Mutations of a minibinder against a tetratricopeptide repeat protein from Electrothrix

A single tryptophan stands among the helix residues of this site, bordered by glutamine, threonine and valine, with arginines and glutamates close by. The target is a tetratricopeptide repeat-containing protein from Electrothrix; such repeats are pairs of helices that often mediate protein contacts. The binder is a 79-residue minibinder of three helices.

Target sequence: MTEENSITYNAAISIIMPFDNLFHRLSELIFNGCFPSSVHDQLAGELVKARLMKASARFDEALEVVDSTLHRLPDYPEALLLKAQILWEGYGNYPAAKACLQHVLQMKKMKNEQDETVRRWSENLLKEMLEEKRAQNRRAKADKRRR

Starting binder sequence: MSELDKEFNRLVEELEKAPPEEMAAIFEKKAPVIKGMFEEQIEKIESEKERKILKRDMIQFLYFNRQRAKNIVKKALNQ

Backbone model:
Amino acid sequence: MTEENSITYNAAISIIMPFDNLFHRLSELIFNGCFPSSVHDQLAGELVKARLMKASARFDEALEVVDSTLHRLPDYPEALLLKAQILWEGYGNYPAAKACLQHVLQMKKMKNEQDETVRRWSENLLKEMLEEKRAQNRRAKADKRRR
Amino acid sequence: MSELDKEFNRLVEELEKAPPEEMAAIFEKKAPVIKGMFEEQIEKIESEKERKILKRDMIQFLYFNRQRAKNIVKKALNQ
Repeated sequence: MTEENSITYNAAISIIMPFDNLFHRLSELIFNGCFPSSVHDQLAGELVKARLMKASARFDEALEVVDSTLHRLPDYPEALLLKAQILWEGYGNYPAAKACLQHVLQMKKMKNEQDETVRRWSENLLKEMLEEKRAQNRRAKADKRRR
Repeated sequence: MSELDKEFNRLVEELEKAPPEEMAAIFEKKAPVIKGMFEEQIEKIESEKERKILKRDMIQFLYFNRQRAKNIVKKALNQ
């Protein structure tokens, strides 16, 4: 399982990796075309880097950037969603990923259309993670019965 | 060089020449084409779980970059 996941995941990354670098350049061109005027502008640029790191399976580096972002702006829906994705995809840490998603869902008012989209994606990911966790529990129970 | 690499390089070159107020429109025009070509490559991956993750990564990456491009244009017009 771990060896199989590593091989398959590396194959997927080698398809994406050239585009990861090009997408990073595109994002920098867009952001560097204007000087950032706020903490939000600066942090949005860092989240682009973190998302690229996650896509490249650089989960420790991605998590460090996202945690630094959330230290400066704790109620940042995009950062919370990305952190949940890193924790789930890279570490399988259901409780920590769930906590990040619940943080997004507990925000009573979203400030704009982007935050509403992030809320919807957070709901979808939470449902997906729960279903996968329940499937894992069912397989583990079945394996014990066959002993 | 893949067709996707060529199309992406063409997008970068176009954005580098464009004034800031045009960048969002250029990105909006090209992003769906690049997304479609990228999805074709993802479908060659055998693992359904990995395909789902990579498709989601691309959708979210393009979305947030489109939002940032729109914000850049909005700031430029307010100056």

All structures and outcomes below are computed; nothing has been measured at the bench. The tryptophan is target Trp121. In the starting model, binder helix 3 lies along it, while helices 1 and 2 cover a greasier patch around target Phe19, Leu22 and Leu26. Each step changes two binder residues and is compared with the reference, the best design so far.

1. p.Leu54Ile/p.Tyr63Arg, compared with the reference, is predicted to reduce affinity for the target by a large margin, so the reference stays. Both residues sit on helix 3. Leu54 packs against target Ala12 and Ile16; Tyr63 lies against target Gln114, Thr117 and Trp121 and hydrogen-bonds to Thr117. The mutated complex settles into no reliable arrangement, so its new contacts cannot be read. Losing the aromatic ring beside Trp121 may be part of the cause, but the pair does not separate the two changes.

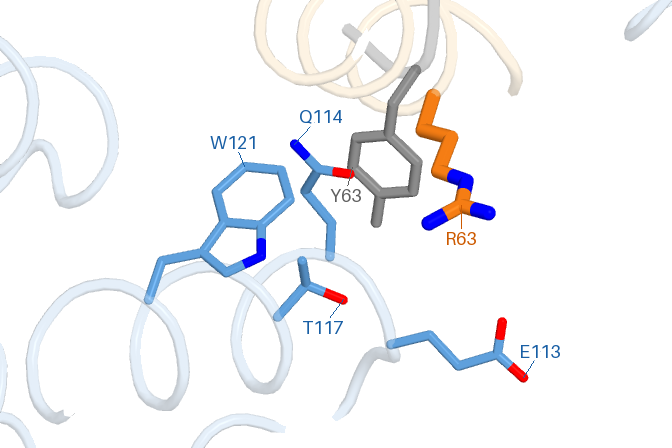
Close-up of p.Tyr63Arg, with the old side chain gray, the new one orange, and target Glu113, Gln114, Thr117 and Trp121 blue. Here and below, any dashes link polar atoms that lie close in one sampled model; some don't hold up in repeat predictions, and the text doesn't count them.

2. Under p.Val12Glu/p.Leu15Val, on helix 1, interaction with the target is predicted to be about unaffected, and the reference stays. Val12 only grazes target Arg25 and Leu29, whereas Glu12 hydrogen-bonds to target Asn21. Leu15 touches target Leu26 lightly; Val15 packs on target Leu22, and its backbone hydrogen-bonds to Arg25. The binder shifts, and its Leu4 and Phe38 both lose target Phe19. Gains and losses may simply offset each other.

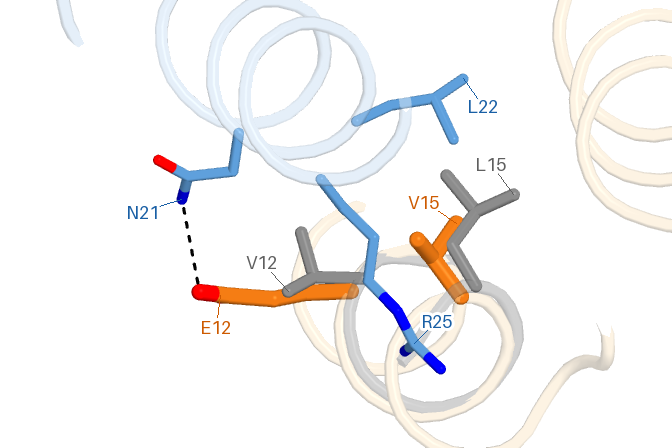
Close-up of p.Leu15Val and p.Val12Glu, the old binder laid onto the new pose, with target Asn21, Leu22 and Arg25.

3. The p.Lys30Ile/p.Glu50Arg variant binds the target far better, by prediction, and becomes the reference. Residue 30, on helix 2, has no lasting target contact before or after. On helix 3, Glu50 packs on target Thr8, and Arg50 gives that contact up. Elsewhere binder Phe61 gains target Arg51, while Leu4 loses Phe19. These contacts do not explain so large a gain, and the two mutations are not separated.

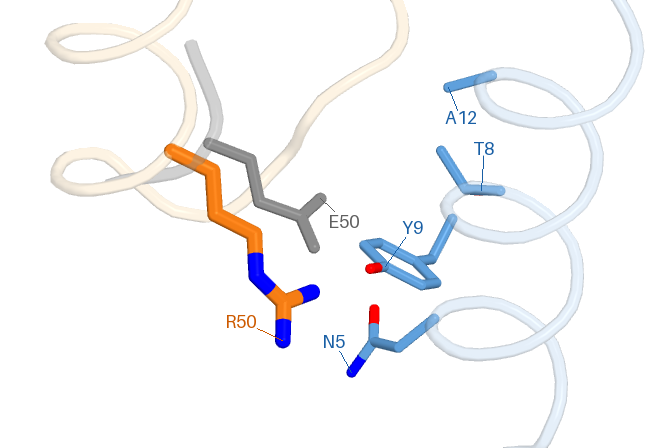
Close-up of p.Glu50Arg, with target Asn5, Thr8, Tyr9 and Ala12.

4. Predicted binding after p.Phe38Tyr/p.Arg56Val is about the same, and the reference stays. On helix 2, Tyr38 keeps the packing of Phe38 on target Phe19. On helix 3, Arg56 forms salt bridges with target Glu89 and Glu128; Val56 merely brushes target Gln85. The likely reading is that position 38 accepts a second aromatic ring and that the salt bridges of Arg56 add little.

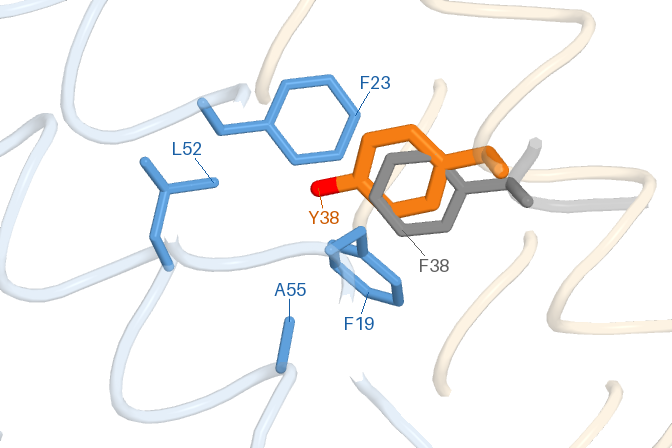
Close-up of p.Phe38Tyr, with target Phe19, Phe23, Leu52 and Ala55.

5. What p.Glu16Gln/p.Ile34Ser does to predicted binding is weaken it greatly; the reference stays. On helix 1, Glu16 packs on target Leu29, and Gln16 holds no steady contact. On helix 2, Ile34 grazes target Leu26, while Ser34 packs on target Phe19. The binder shifts, and its Phe61 loses target Leu52. A small polar serine is probably a poor stand-in for isoleucine near these greasy residues, though Gln16 may share the blame.

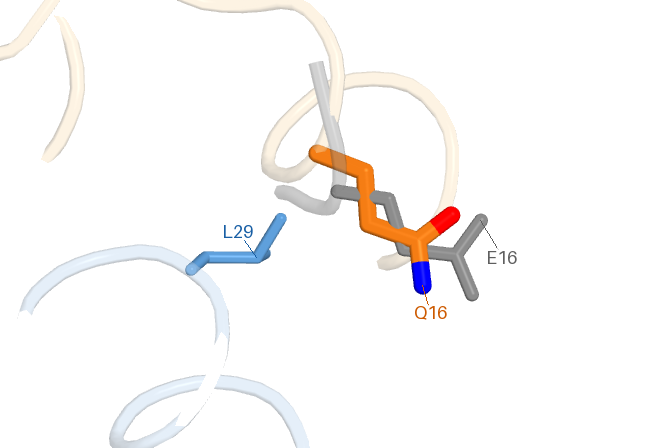
Close-up of p.Glu16Gln, the old binder laid onto the new pose, with target Leu29.

6. With p.Arg50Ile/p.Ile53Arg, both on helix 3, the predicted association of this binder with the target seems to deteriorate, and the reference stays. Arg50 has no steady contact, yet Ile50 packs on target Thr8 and Tyr9. Arg53 keeps the packing of Ile53 on target Glu89 and adds a salt bridge with target Glu132, but binder Lys49 loses its own bridge to Glu132. The new charge thus seems to replace a salt bridge rather than add one. Phe38 also loses target Phe19.

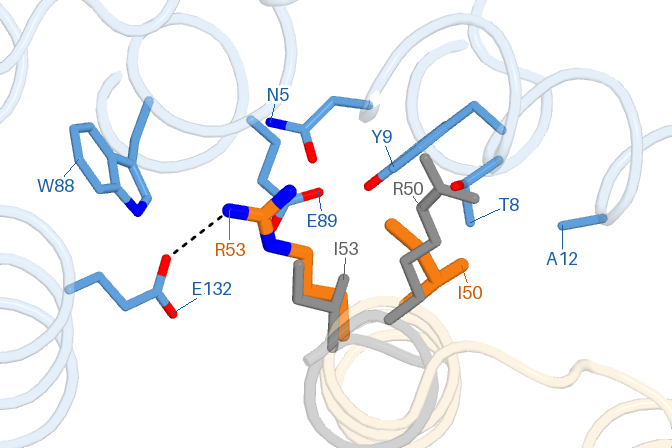
Close-up of p.Ile53Arg and p.Arg50Ile, with target Asn5, Thr8, Tyr9, Ala12, Trp88, Glu89 and Glu132.

7. p.Arg56Ile/p.Gln67Lys, compared with the reference, is predicted to preserve affinity for the target, near enough, and the reference stays. Both positions are on helix 3. Ile56 gives up the salt bridges with target Glu89 and Glu128 and only skims Gln85, much as Val56 does. Gln67 lightly touches target Gln114; Lys67 lightly touches Glu113 as well. The Arg56 bridges again appear dispensable.

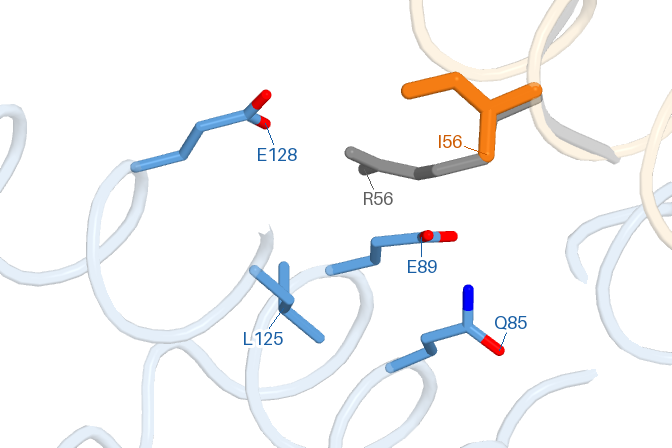
Close-up of p.Arg56Ile, with target Gln85, Glu89, Leu125 and Glu128.

8. Under p.Leu54Val/p.Tyr63Lys, on helix 3, interaction with the target is predicted to be strongly disfavoured, and the reference stays. Leu54 now only grazes target Ala55, and Val54 has no steady contact. Lys63 gains a salt bridge with target Glu113 and still packs on Trp121, but loses Gln114, Thr117 and the hydrogen bond to Thr117. The binder also shifts. One new charge pair probably does not repay the loss of the tyrosine's contacts.

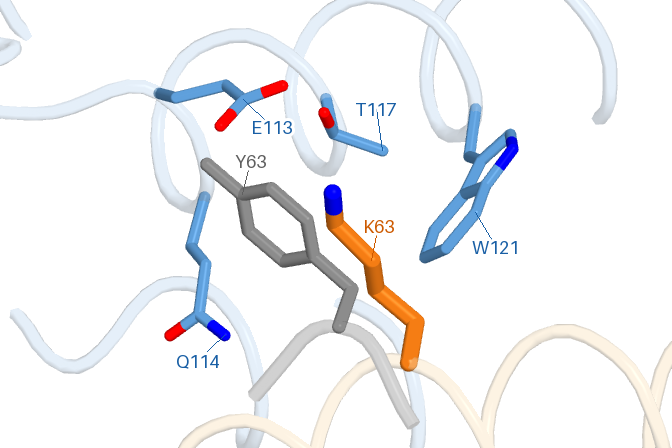
Close-up of p.Tyr63Lys, with target Glu113, Gln114, Thr117 and Trp121.

9. The p.Tyr63Glu/p.Ile72Val variant binds the target much worse, by prediction, so the reference stays. Both residues are on helix 3. Glu63 retains packing on target Trp121 but loses Gln114, Thr117 and the hydrogen bond. Val72 packs on target Cys34, where Ile72 had no steady contact. Binder Arg68 loses its side-chain hydrogen bond to the backbone of target Ala44. The missing aromatic ring at 63 is again a plausible cause, though not an isolated one.

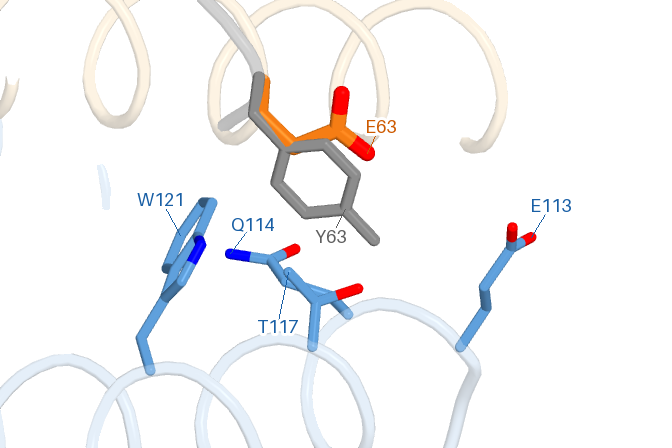
Close-up of p.Tyr63Glu, with target Glu113, Gln114, Thr117 and Trp121.

10. Predicted binding after p.Asn9His/p.Phe38Leu is weaker, and the reference stays. On helix 1, Asn9 grazes target Arg25 and His9 does not. On helix 2, Phe38 packs on target Phe19, a contact Leu38 fails to keep. Binder Val12 and Leu15 also lose target Arg25 and Leu29. Since Tyr38 kept both ring and contact at no predicted cost, the absence of an aromatic ring may matter here.

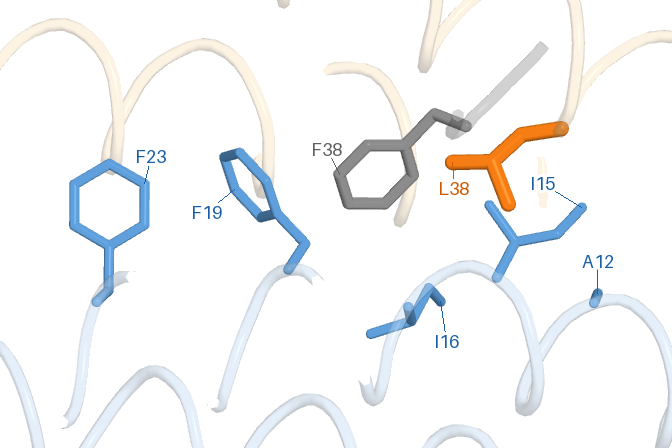
Close-up of p.Phe38Leu, with target Ala12, Ile15, Ile16, Phe19 and Phe23.

11. What p.Ile42Leu/p.Lys52Glu does to predicted binding is strengthen it, and this design becomes the reference. Residue 42, on helix 2, has no steady target contact in either form. On helix 3, Lys52 forms a salt bridge with target Glu128, and Glu52 cannot. Elsewhere binder Phe8 gains target Leu26, Phe27 gains Leu29 and Ile72 gains Gly33. Charge alone would suggest a loss at 52, so the direct contacts leave the gain unexplained.

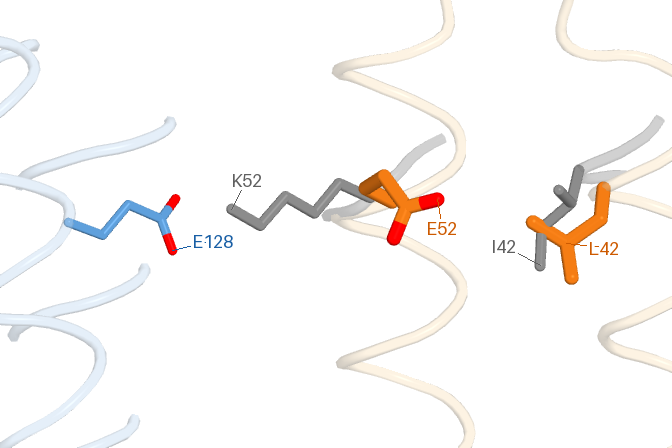
Close-up of p.Lys52Glu and p.Ile42Leu, with target Glu128.

12. With p.Ile59Phe/p.Lys75Ser, on helix 3, the predicted association of this binder with the target seems to deteriorate, and the reference stays. Ile59 grazes target Trp121; Phe59 does not hold on to it. Lys75 hydrogen-bonds to Ser37 and to the backbone of Cys34, and forms a salt bridge with Asp41, all on the target. Ser75 packs on target Phe35 instead. Serine is short and uncharged, which probably explains the loss of these polar contacts.

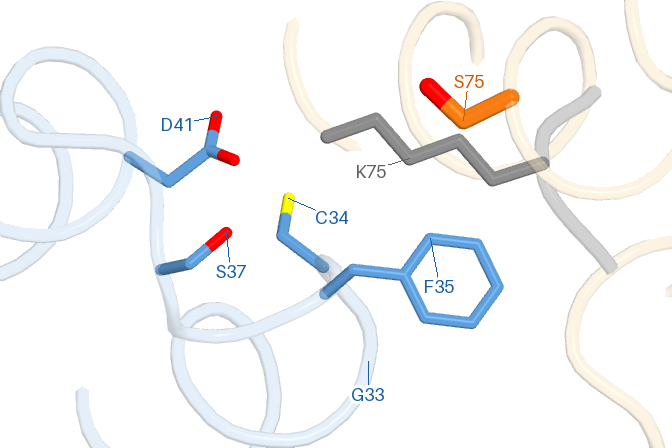
Close-up of p.Lys75Ser, with target Gly33, Cys34, Phe35, Ser37 and Asp41.

13. p.Phe61Trp/p.Lys75Asn, compared with the reference, is predicted to reduce affinity for the target severely, and the reference stays. Both sit on helix 3. Phe61 packs among target Leu22, Leu26, Val48, Arg51 and Leu52; Trp61 keeps only Val48 and Leu52 and adds Ile16 and Phe19. Asn75 hydrogen-bonds to target Asp41 but has no charge for a salt bridge. The binder shifts, and its Phe8 loses Asn21, Arg25 and Leu26. The larger tryptophan may not fit where phenylalanine did.

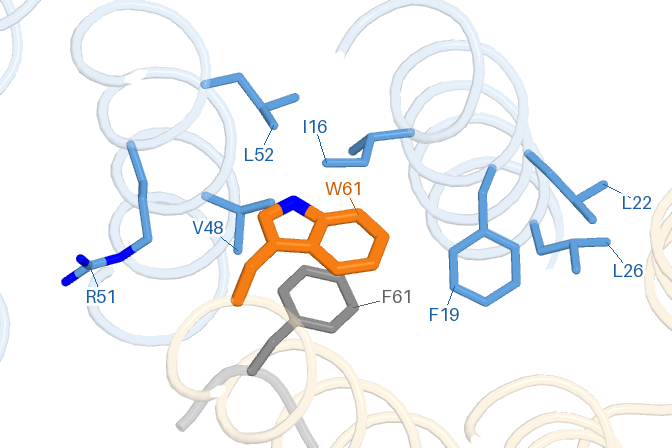
Close-up of p.Phe61Trp, with target Ile16, Phe19, Leu22, Leu26, Val48, Arg51 and Leu52.

14. Under p.Gln60His/p.Phe64Ile, on helix 3, interaction with the target is predicted to be heavily disfavoured, and the reference stays. Gln60 hydrogen-bonds to target Arg51 and Gln85 and packs on Arg51 and Trp121. Phe64 packs on target Glu78, Gln114, Val118 and Trp121. No dependable placement emerges for the mutated binder. Isoleucine is greasy but not aromatic, which may count against it beside Trp121; His60 could contribute equally.

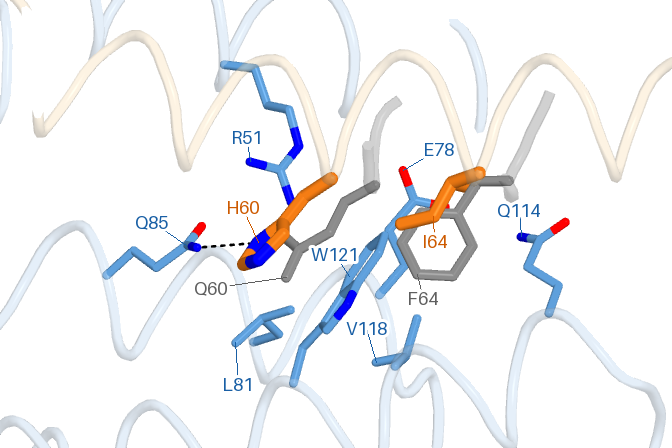
Close-up of p.Phe64Ile and p.Gln60His, with target Arg51, Glu78, Leu81, Gln85, Gln114, Val118 and Trp121.

15. The p.Gln41Asn/p.Phe64His variant binds the target far worse, by prediction, and the reference stays. On helix 2, Gln41 packs on target Pro18 and Phe19, and asparagine is one carbon shorter. On helix 3, His64 is aromatic but more polar than Phe64. Again the model gives no trustworthy pose. That polarity may suit the surroundings of Val118 and Trp121 poorly, though Asn41 is not ruled out.

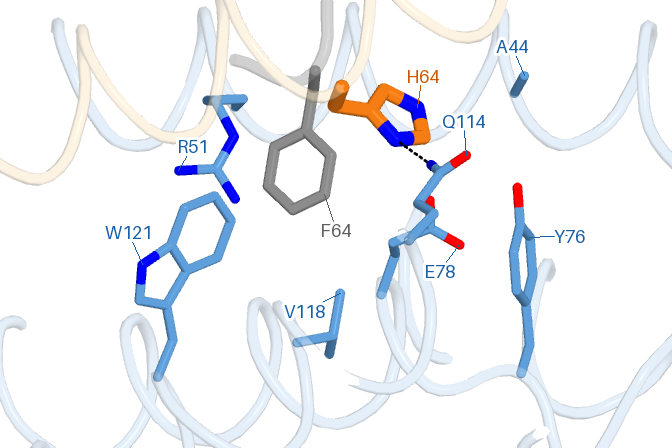
Close-up of p.Phe64His, with target Ala44, Arg51, Tyr76, Glu78, Gln114, Val118 and Trp121.

16. Predicted binding after p.Asn9Asp/p.Phe27His is much weaker, and the reference stays. On helix 1, Asn9 hydrogen-bonds to target Asn21 and Arg25; Asp9 loses both and barely reaches target Arg58. On helix 2, Phe27 packs on target Leu29, and His27 has no steady contact. The binder shifts, and its Phe8 loses Asn21 and Leu26. Polar histidine is probably a poor match for Leu29, but the two mutations remain entangled.

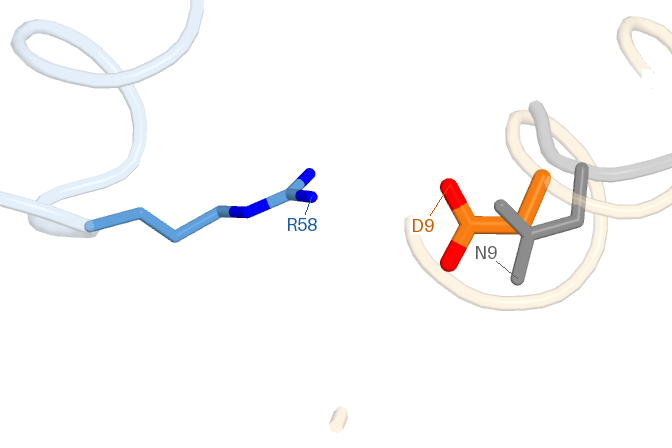
Close-up of p.Asn9Asp, the old binder laid onto the new pose, with target Arg58.

17. What p.Glu16Leu/p.Arg68Lys does to predicted binding is weaken it drastically, and the reference stays. On helix 1, Glu16 only grazes target Arg25. On helix 3, Arg68 packs on target Ile30 and Ala44 and forms a salt bridge with Glu78. The mutated complex has no reliable pose. Lysine keeps the positive charge, so a change of charge at 68 cannot be the reason; the contacts do not settle which mutation matters.

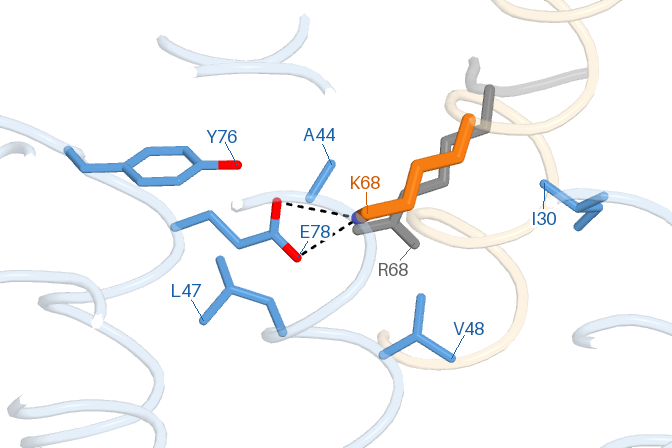
Close-up of p.Arg68Lys, with target Ile30, Ala44, Leu47, Val48, Tyr76 and Glu78.

The overall best is the design from step 11, predicted to bind far better than the start. It carries p.Lys30Ile, p.Ile42Leu, p.Glu50Arg and p.Lys52Glu.

Final binder sequence: MSELDKEFNRLVEELEKAPPEEMAAIFEKIAPVIKGMFEEQLEKIESEKRREILKRDMIQFLYFNRQRAKNIVKKALNQ

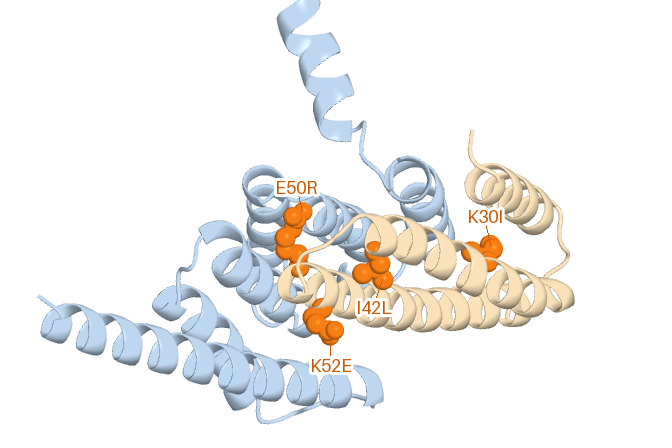
The whole final complex, target pale blue and binder pale orange, with the side chains that differ from the start as orange spheres.

What this target wants from a binder, as far as the predictions go, is a third helix with aromatic residues facing Trp121. They favor tyrosine at 63: arginine, lysine and glutamate each came with a large predicted loss, although always with a second mutation. They favor phenylalanine at 64, where isoleucine and histidine both came with large losses, and at 61, where tryptophan was tried once. On helix 2, position 38 seems to need an aromatic ring against target Phe19, with tyrosine as acceptable as phenylalanine.

Among polar positions, the predictions favor keeping lysine at 75, near target Ser37 and Asp41, and asparagine at 9, near Asn21 and Arg25. Glu16 and Arg68 are also best left alone, with less certainty about why. Arg56 is different: valine and isoleucine both replace it at no clear predicted cost, so a visible salt bridge is no proof of importance.

The gains came with mutations at 30, 42, 50 and 52, none of which makes a steady direct contact in its new form. They are worth keeping as pairs, since neither pair was split. The predictions advise against trading the aromatic residues near Trp121 for charged or smaller ones, and against judging a mutation by its new contacts alone.